# Tuning a nanobody against a DUF2187 protein

The target is a DUF2187 domain-containing protein from Lactobacillaceae. The site considered here spans several β-strands, neighbouring loops and a short stretch of helix, and mixes hydrophobic side chains with polar and charged ones.

Target sequence: MMSETANQNSARNNAPIEVSKLGQPFKKDTHVTFIFHRHHFSGIVEKQLKNSAIIDFDQKFSQSNTAQELKQKVVISYSKLKLAK

Starting nanobody: QVQLVESGGGLVQAGGSLRLSCAASGSLSSFLLVGWYRQAPGKQRELVAAIIDGSYTNYADSVKGRFTISRGNAKNTVYLQMNSLSVEDTAVYYCAAPRDAGMMFRILGSGDDYWGQGTQVTVSS

Structure prediction before any mutation:
Amino acid sequence: MMSETANQNSARNNAPIEVSKLGQPFKKDTHVTFIFHRHHFSGIVEKQLKNSAIIDFDQKFSQSNTAQELKQKVVISYSKLKLAK
Amino acid sequence: QVQLVESGGGLVQAGGSLRLSCAASGSLSSFLLVGWYRQAPGKQRELVAAIIDGSYTNYADSVKGRFTISRGNAKNTVYLQMNSLSVEDTAVYYCAAPRDAGMMFRILGSGDDYWGQGTQVTVSS
């Protein structure tokens, strides 16, 4: 057990996340592209989860309706990500 | 298709606690995001708390430290424990399981999202 706290379930939030094999190319700070609601976007991996990543939209999309409605972040399954460049 | 039903809302005095439940007609383990949203009168619907990719939790700043999202053992139930409630927490609370990966993009009638009907929470002073 890495840590336990009585007042917050922070041990569950702070537990190491085992990234799946599909996620290995998409480490934090990797540039990626993806399709969301039939539109093409790009962004930077902020955090890896087991089967998906939290992505910050690239600055050029920051004023788009999509990025504003999503508060500049989106979660995309690794199977739907591609490396940019 | 999955149906979501919220329960546990009601009237509570400020400083009190309330526990919301969301029951799904199927397993929630296949959904990328499952969470709670709320809409106060005259305001847009906002994220309250979510479980992402089965285990990662995210909270709105306004509820951090007061609200806790959790999953039931059967993996078809999600709970929201709400402590230290204030009148600003008064809203209709919705359970949602978006099929697409947007964490903050939630509007009623989006074709790929599953939403419950909502449960009213009213906090009196």

All structures and binding outcomes here are computed, not measured. Numbering runs sequentially along each chain rather than by an antibody scheme, and residues belong to the nanobody unless labelled as the target's. Each round mutates the parent sequence, the best design so far.

In the starting model, L32 in CDR1 rests against target S52 and V75. In CDR2, I52 also meets target V75, D53 hydrogen-bonds to target K50, N51 and S52, Y56 lies across target K47, L49 and I54, and T57 hydrogen-bonds to target N13. In CDR3, D100 engages target F36 and H37, A101 meets target I76, and F105 covers target L70.

## Round 1: I52V, Y56V, T57S

With I52V, Y56V and T57S in CDR2, predicted binding is weaker, and the parent sequence stays. All three shrink side chains that touch the target, with Y56 losing the most surface. Poorer coverage of the strands is a plausible cause, but the variant cannot be placed reliably, so its contacts are unknown.

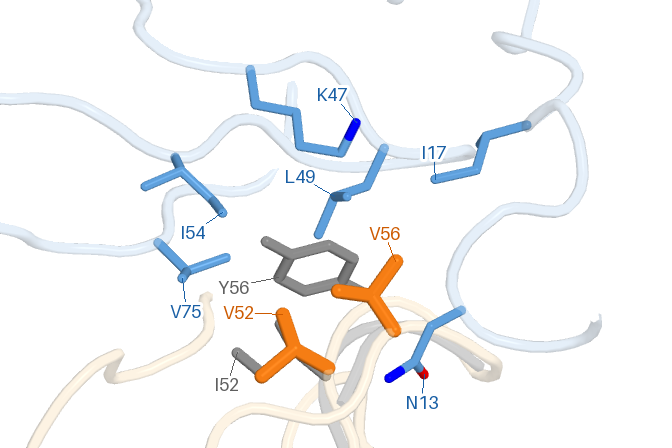
Y56V and I52V overlaid on the parent's pose near target K47, L49, I54 and V75, with old side chains gray, new ones orange and target residues blue. Here and below, any dashes link polar atoms that lie close in one sampled model; some don't hold up in repeat predictions, and the text doesn't count them.

## Round 2: Y56I, G102Y, M104W

Combining Y56I with G102Y and M104W sharply decreases predicted affinity. CDR2 loses its ring at 56, while bulky rings enter two CDR3 positions that only graze the surface around target L70. Either lost packing or crowding could be responsible, and no dependable complex emerges to distinguish them.

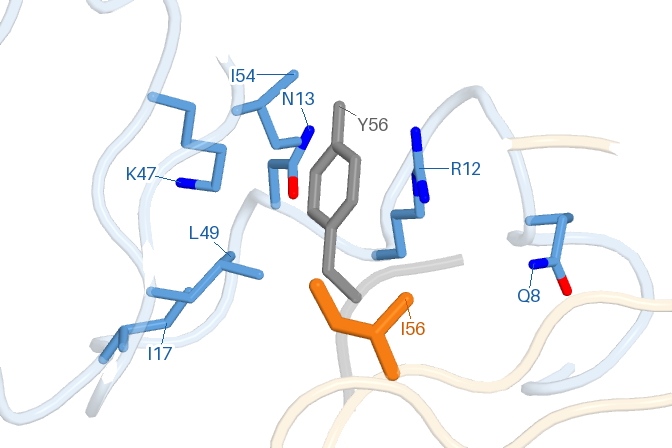
Y56I beside target N13, K47, L49 and I54.

## Round 3: D100E, F105G, I107A

The CDR3 variant D100E, F105G, I107A is predicted to bind more tightly and becomes the parent sequence. E100 stays against target F36 and H37, now hydrogen-bonding to the histidine's backbone. G105 gives up the packing against target L70, and position 107 has no lasting contact before or after.

The nanobody also shifts: M103 reaches target I54, and R106 forms a salt bridge and a main-chain hydrogen bond with target E69. A flexible glycine may let the loop settle differently, although no single mutation can be credited.

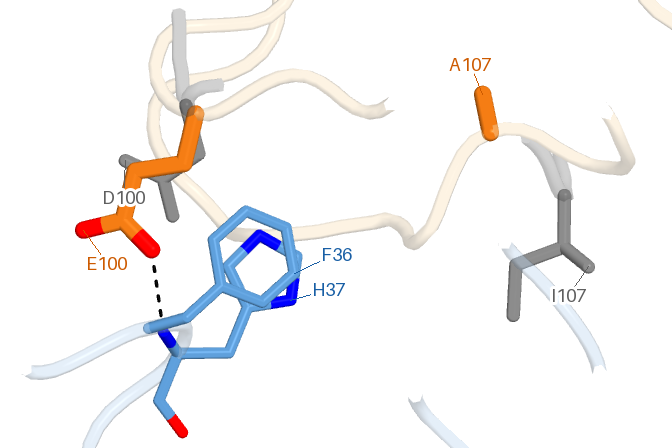
D100E and I107A, shown with target F36 and H37.

## Round 4: A101S

A101S leaves predicted binding about the same and is not kept. In the new parent, A101 makes a main-chain hydrogen bond with target V75. Serine also bonds to that backbone, suggesting there is room for a small hydroxyl group.

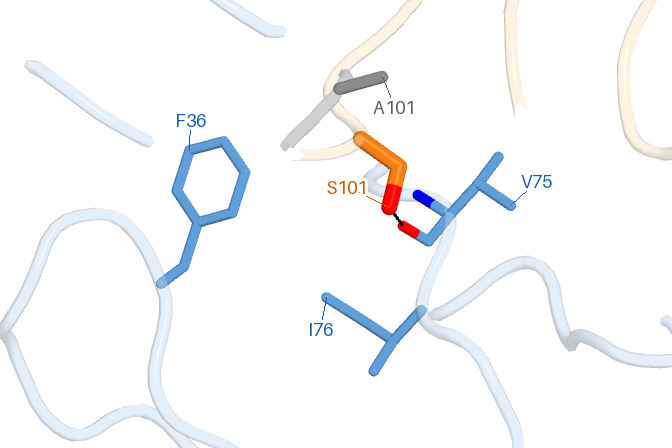
A101S next to target F36, V75 and I76.

## Round 5: I52V

The predicted effect of I52V alone is neutral, so isoleucine stays. Valine, also branched and hydrophobic, preserves the contact with target V75 and adds one with target L49. This points toward the other mutations as the trouble in round 1, though the parent has since changed.

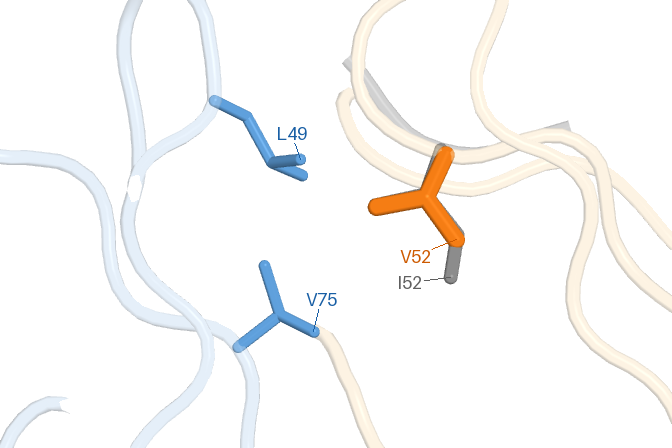
I52V with target L49 and V75.

## Round 6: L32I, D53S, Y56G

L32I, D53S and Y56G together make predicted binding much weaker. They reshape the side chain against target V75, shorten the one bonded to target K50 through S52, and remove the ring over target L49 and I54. Several supports may fail at once, but the variant's placement is too uncertain to tell.

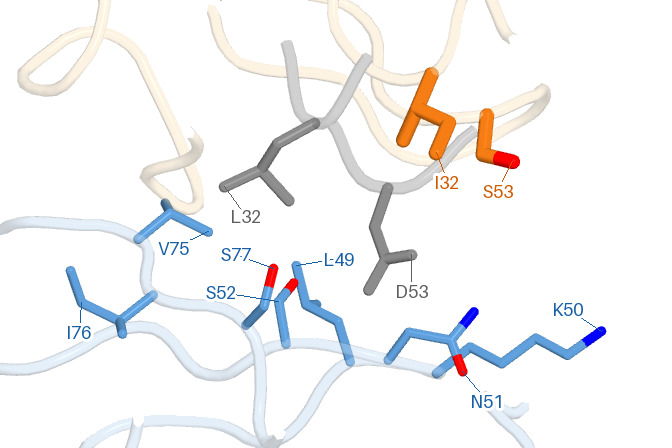
D53S and L32I overlaid on the parent's pose near target K50, N51, S52 and V75.

## Round 7: L108N

Predicted affinity hardly moves with L108N in CDR3, and the parent sequence is retained. Leucine lies against target F36, H37, E69 and L70, whereas polar asparagine only skims this patch. The salt bridge from R106 to target E69 also disappears. These losses do not explain the neutral result, but suggest that neither interaction is essential.

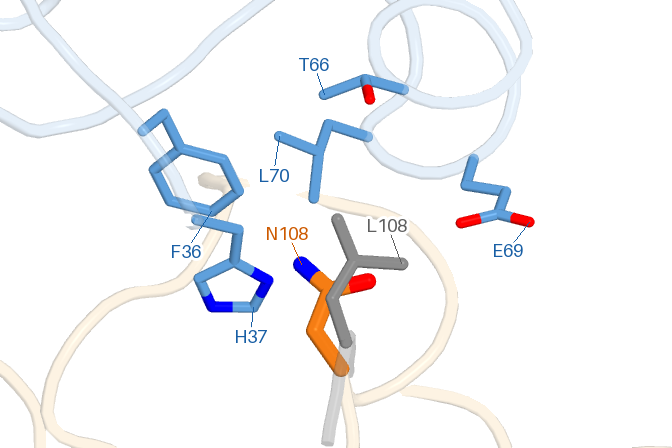
L108N facing target F36, H37, E69 and L70.

## Round 8: P98S, L108V, G109S

Predicted affinity increases with P98S, L108V and G109S, and all three are carried forward. Valine retains leucine's contacts with target H37, E69 and L70, though not target F36. Position 98 still makes no consistent contact, and 109 still only brushes target H37. The contacts offer no clear explanation; replacing proline and glycine may alter the shapes CDR3 prefers.

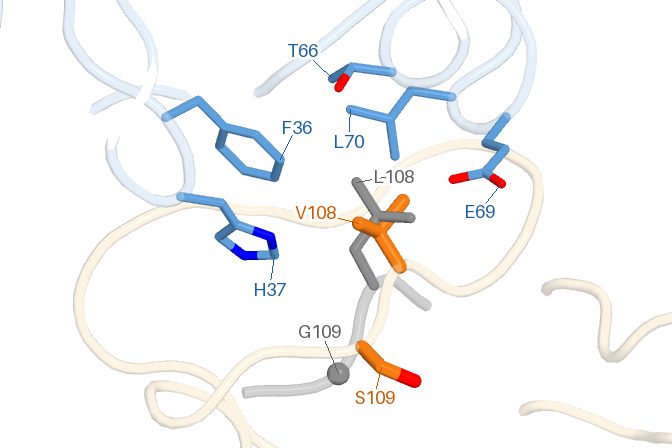
L108V and G109S near target F36, H37, E69 and L70.

## Round 9: L32R, S55D, V108L

The predicted effect of L32R, S55D and V108L is strongly negative. R32 trades hydrophobic contact with target V75 for a hydrogen bond to target S77, and D55 loses a glancing contact with target N13. The restored L108 no longer settles on its former patch. Lost nonpolar contact may contribute, even though I52 gains target L49.

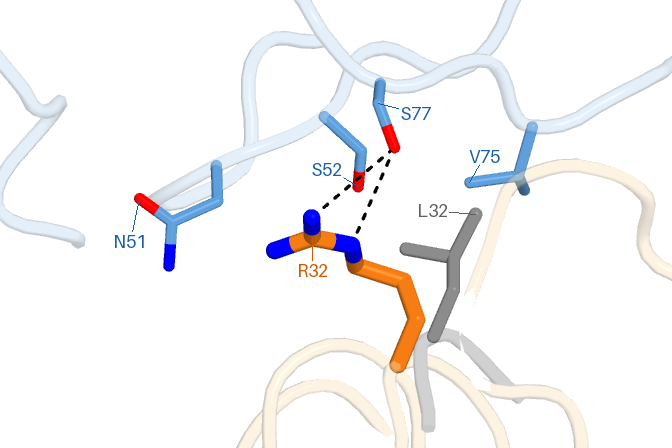
L32R among target N51, S52, V75 and S77.

## Round 10: I52F, Y56F, G102K

A variant carrying I52F, Y56F and G102K is predicted to bind more weakly. F52 still meets target V75, while F56 keeps the strand contacts but loses target N13. K102 lacks glycine's main-chain hydrogen bond to target V75, and R106 loses its own to target E69. Lysine only grazes target F36 and L70, so it probably offers little in return.

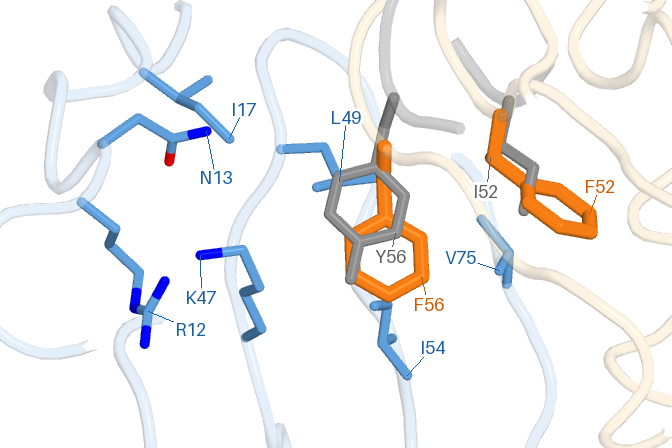
Y56F and I52F with target N13, K47, L49, I54 and V75.

## Round 11: I52A, D53P, G105E

Introducing I52A, D53P and G105E greatly decreases predicted affinity. No reliable binding mode is found, so explanations are tentative. Alanine offers target V75 less surface, proline cannot reproduce aspartate's hydrogen bonds, and glutamate brings a negative charge near target E69.

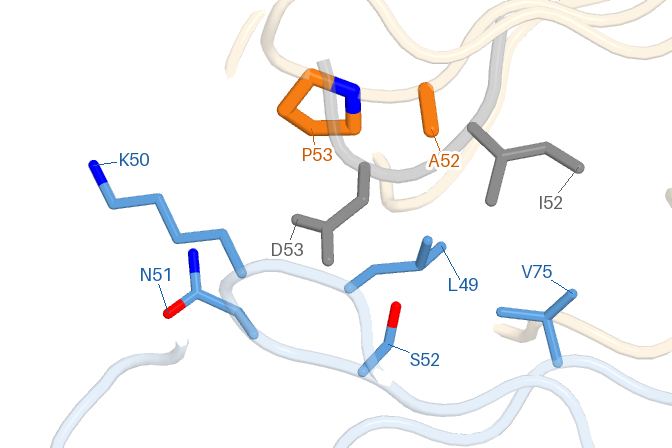
D53P and I52A overlaid on the parent's pose beside target L49 through S52 and V75.

## Round 12: D53S, S55D, R106H

Predicted binding is far weaker with D53S, S55D and R106H. S53 keeps a hydrogen bond to target S52 but loses those to the backbone of target K50, N51 and S52. A carboxylate can accept bonds from several backbone amides at once, which a short hydroxyl side chain is unlikely to match. D55 makes no stable contact, and H106 loses the main-chain bond to target E69.

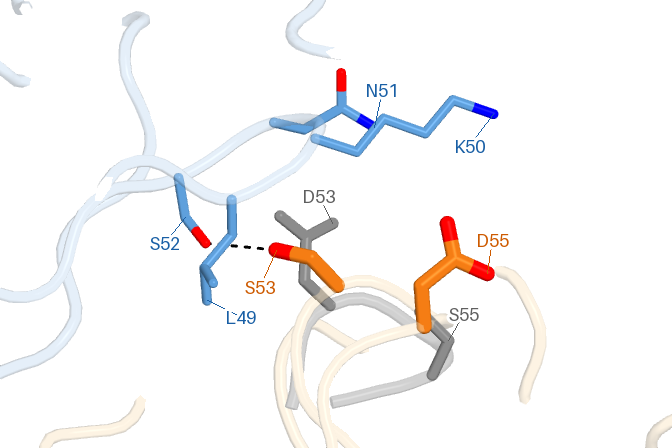
D53S and S55D near target L49, K50, N51 and S52.

## Round 13: L32H, S55D, E100R

Together, L32H, S55D and E100R have a large negative predicted effect. H32 still lies against target V75, and D55 loses a faint touch on target N13. E100 only skims target K80 in this parent, and arginine instead skims target H37. Such small contact changes do not account for the loss; a polar ring at 32 or the altered charges might.

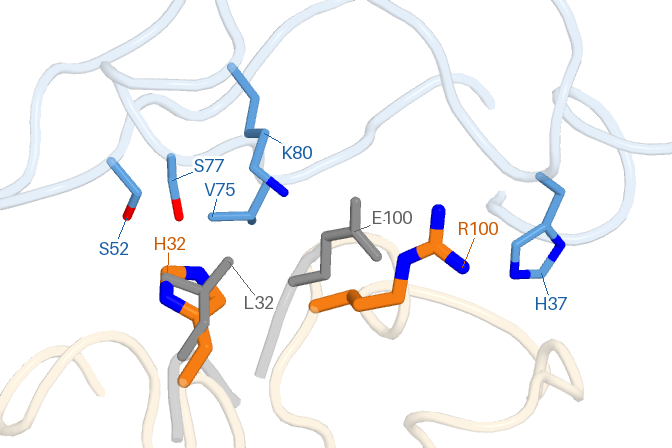
L32H and E100R with target H37, V75 and K80.

## Round 14: Y56S, M104Y, S110L

With Y56S, M104Y and S110L, the nanobody is predicted to bind much more weakly. Serine reduces tyrosine's broad footprint to a light touch on target L49. T57 loses its hydrogen bonds to target N13, and R106 its main-chain bond to target E69. In exchange, Y104 meets target K71, V108 reaches target F36, and position 110 swaps packing against target H37 for a backbone hydrogen bond. These gains apparently fall short.

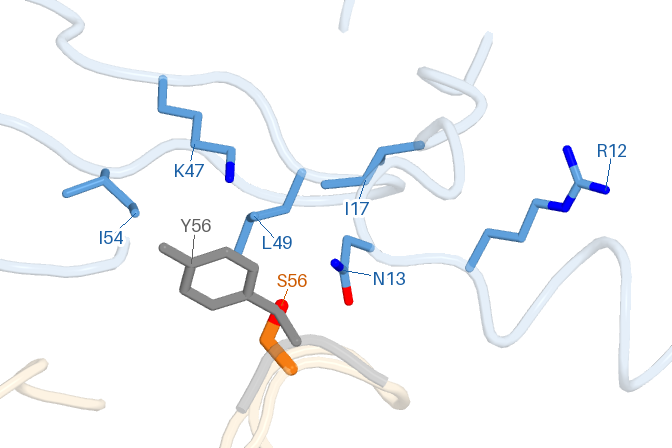
Y56S beside target N13, K47, L49 and I54.

## Round 15: T57L

T57L produces no appreciable change in predicted binding and is not adopted. Leucine loses the hydroxyl's hydrogen bond to target N13, but keeps the one made by the backbone and leans against target R12. The exchange appears roughly even.

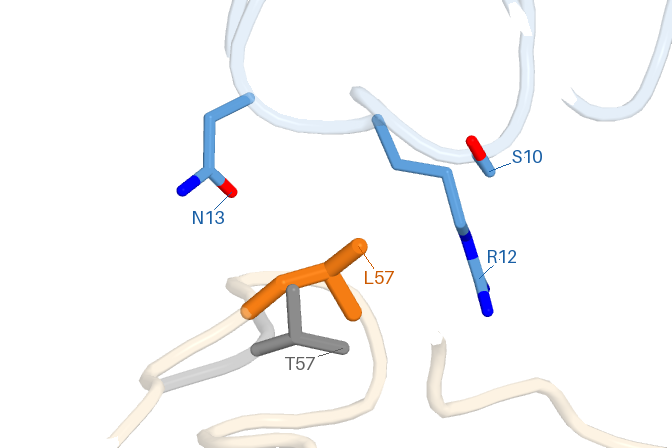
T57L near target S10, R12 and N13.

## Round 16: D53Y, S55D, E100D

Predicted affinity decreases steeply with D53Y, S55D and E100D. Tyrosine puts a large ring where a compact carboxylate bonds to the target backbone, whereas the other mutations affect only marginal contacts. That makes position 53 the likeliest cause, although the variant has no trustworthy pose to confirm it.

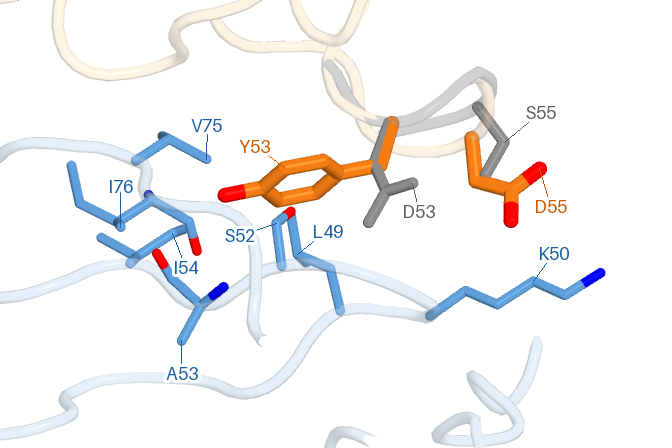
D53Y and S55D overlaid on the parent's pose near target L49, K50, S52 and V75.

## Round 17: G102V

The single mutation G102V makes predicted binding stronger and joins the parent sequence. Valine gives CDR3 a hydrophobic contact with target L70 in the helix. The main-chain bonds from 102 to target V75 and from R106 to target E69 are lost, as in round 10. Here compact nonpolar packing seems to repay that cost, perhaps helped by a less flexible loop.

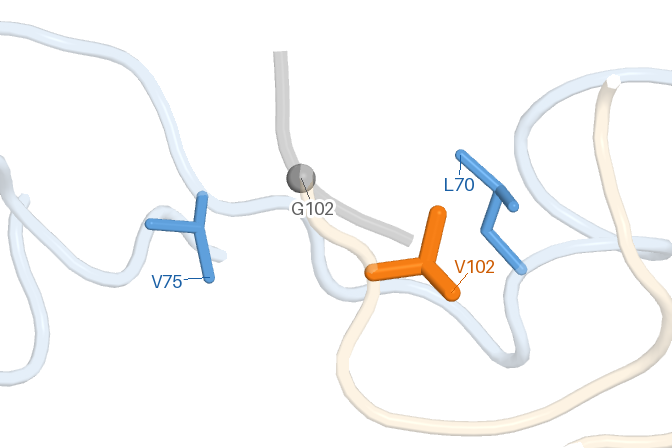
G102V with target L70 and V75.

## Round 18: M104G

With M104G, predicted affinity is essentially unchanged, so methionine remains. Its side chain rests on target K71, while glycine only brushes target E69 and L70. The contact with that flexible lysine appears to contribute little.

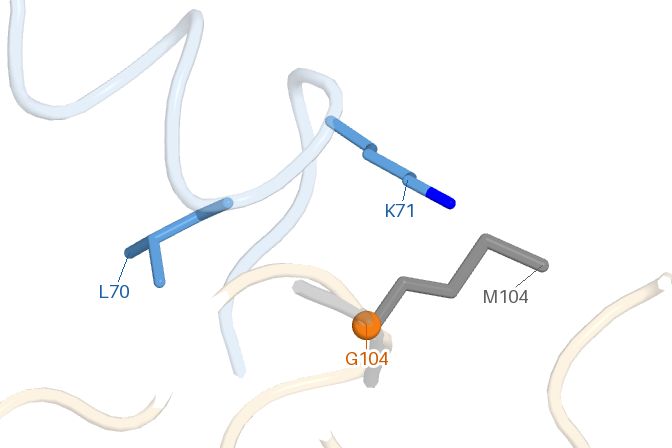
M104G beside target L70 and K71.

## Round 19: A101I

A101I makes predicted binding far weaker and is discarded. Alanine sits against target V75 and bonds to its backbone; isoleucine instead meets target F36 and I76, and the nanobody shifts. Despite new contacts elsewhere, E100 loses its bond to target H37, V102 leaves target L70, and M103 leaves target I54. Since serine is tolerated, a large branched side chain probably does not fit here.

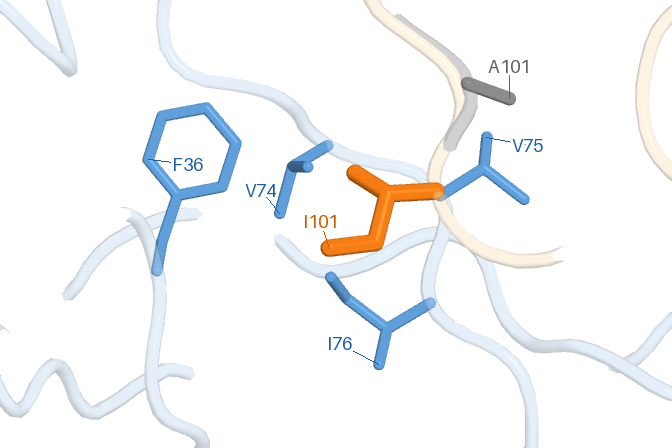
A101I among target F36, V74, V75 and I76.

## What the predictions favor

The best design is the round 17 variant, carrying P98S, D100E, G102V, F105G, I107A, L108V and G109S. Its interface is modelled with confidence, and it is predicted to bind far more tightly than the start.

Final nanobody: QVQLVESGGGLVQAGGSLRLSCAASGSLSSFLLVGWYRQAPGKQRELVAAIIDGSYTNYADSVKGRFTISRGNAKNTVYLQMNSLSVEDTAVYYCAASREAVMMGRAVSSGDDYWGQGTQVTVSS

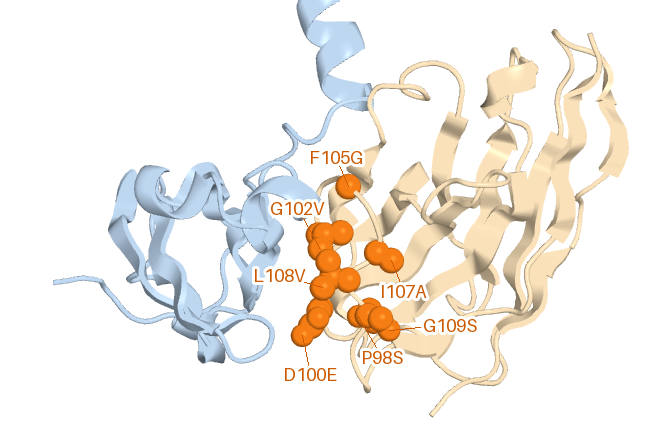
The final complex, with the target pale blue, the nanobody pale orange and side chains that differ from the start as orange spheres.

The predictions favor hydrophobic cover for the target's strands beside a polar anchor. L32, isoleucine or valine at 52, A101 and M103 surround target V75. Y56 spans target N13, K47, L49 and I54, while D53 holds the backbone of target K50 through S52. Every variant replacing L32, D53 or Y56, or adding aspartate at 55, has weaker predicted binding. Those changes look best avoided, although none is tested alone.

In CDR3, the clearest preferences are for a small residue at 101, where bulk should be avoided, and a compact hydrophobic one at 102 against target L70. Tyrosine and lysine at 102 appear only in unfavorable combinations. E100 bonds to target H37, R106 pairs with target E69, and V108 covers target F36, H37 and L70. Positions 57, 104 and 108 each tolerate a very different side chain, so the models leave more freedom there than at 101.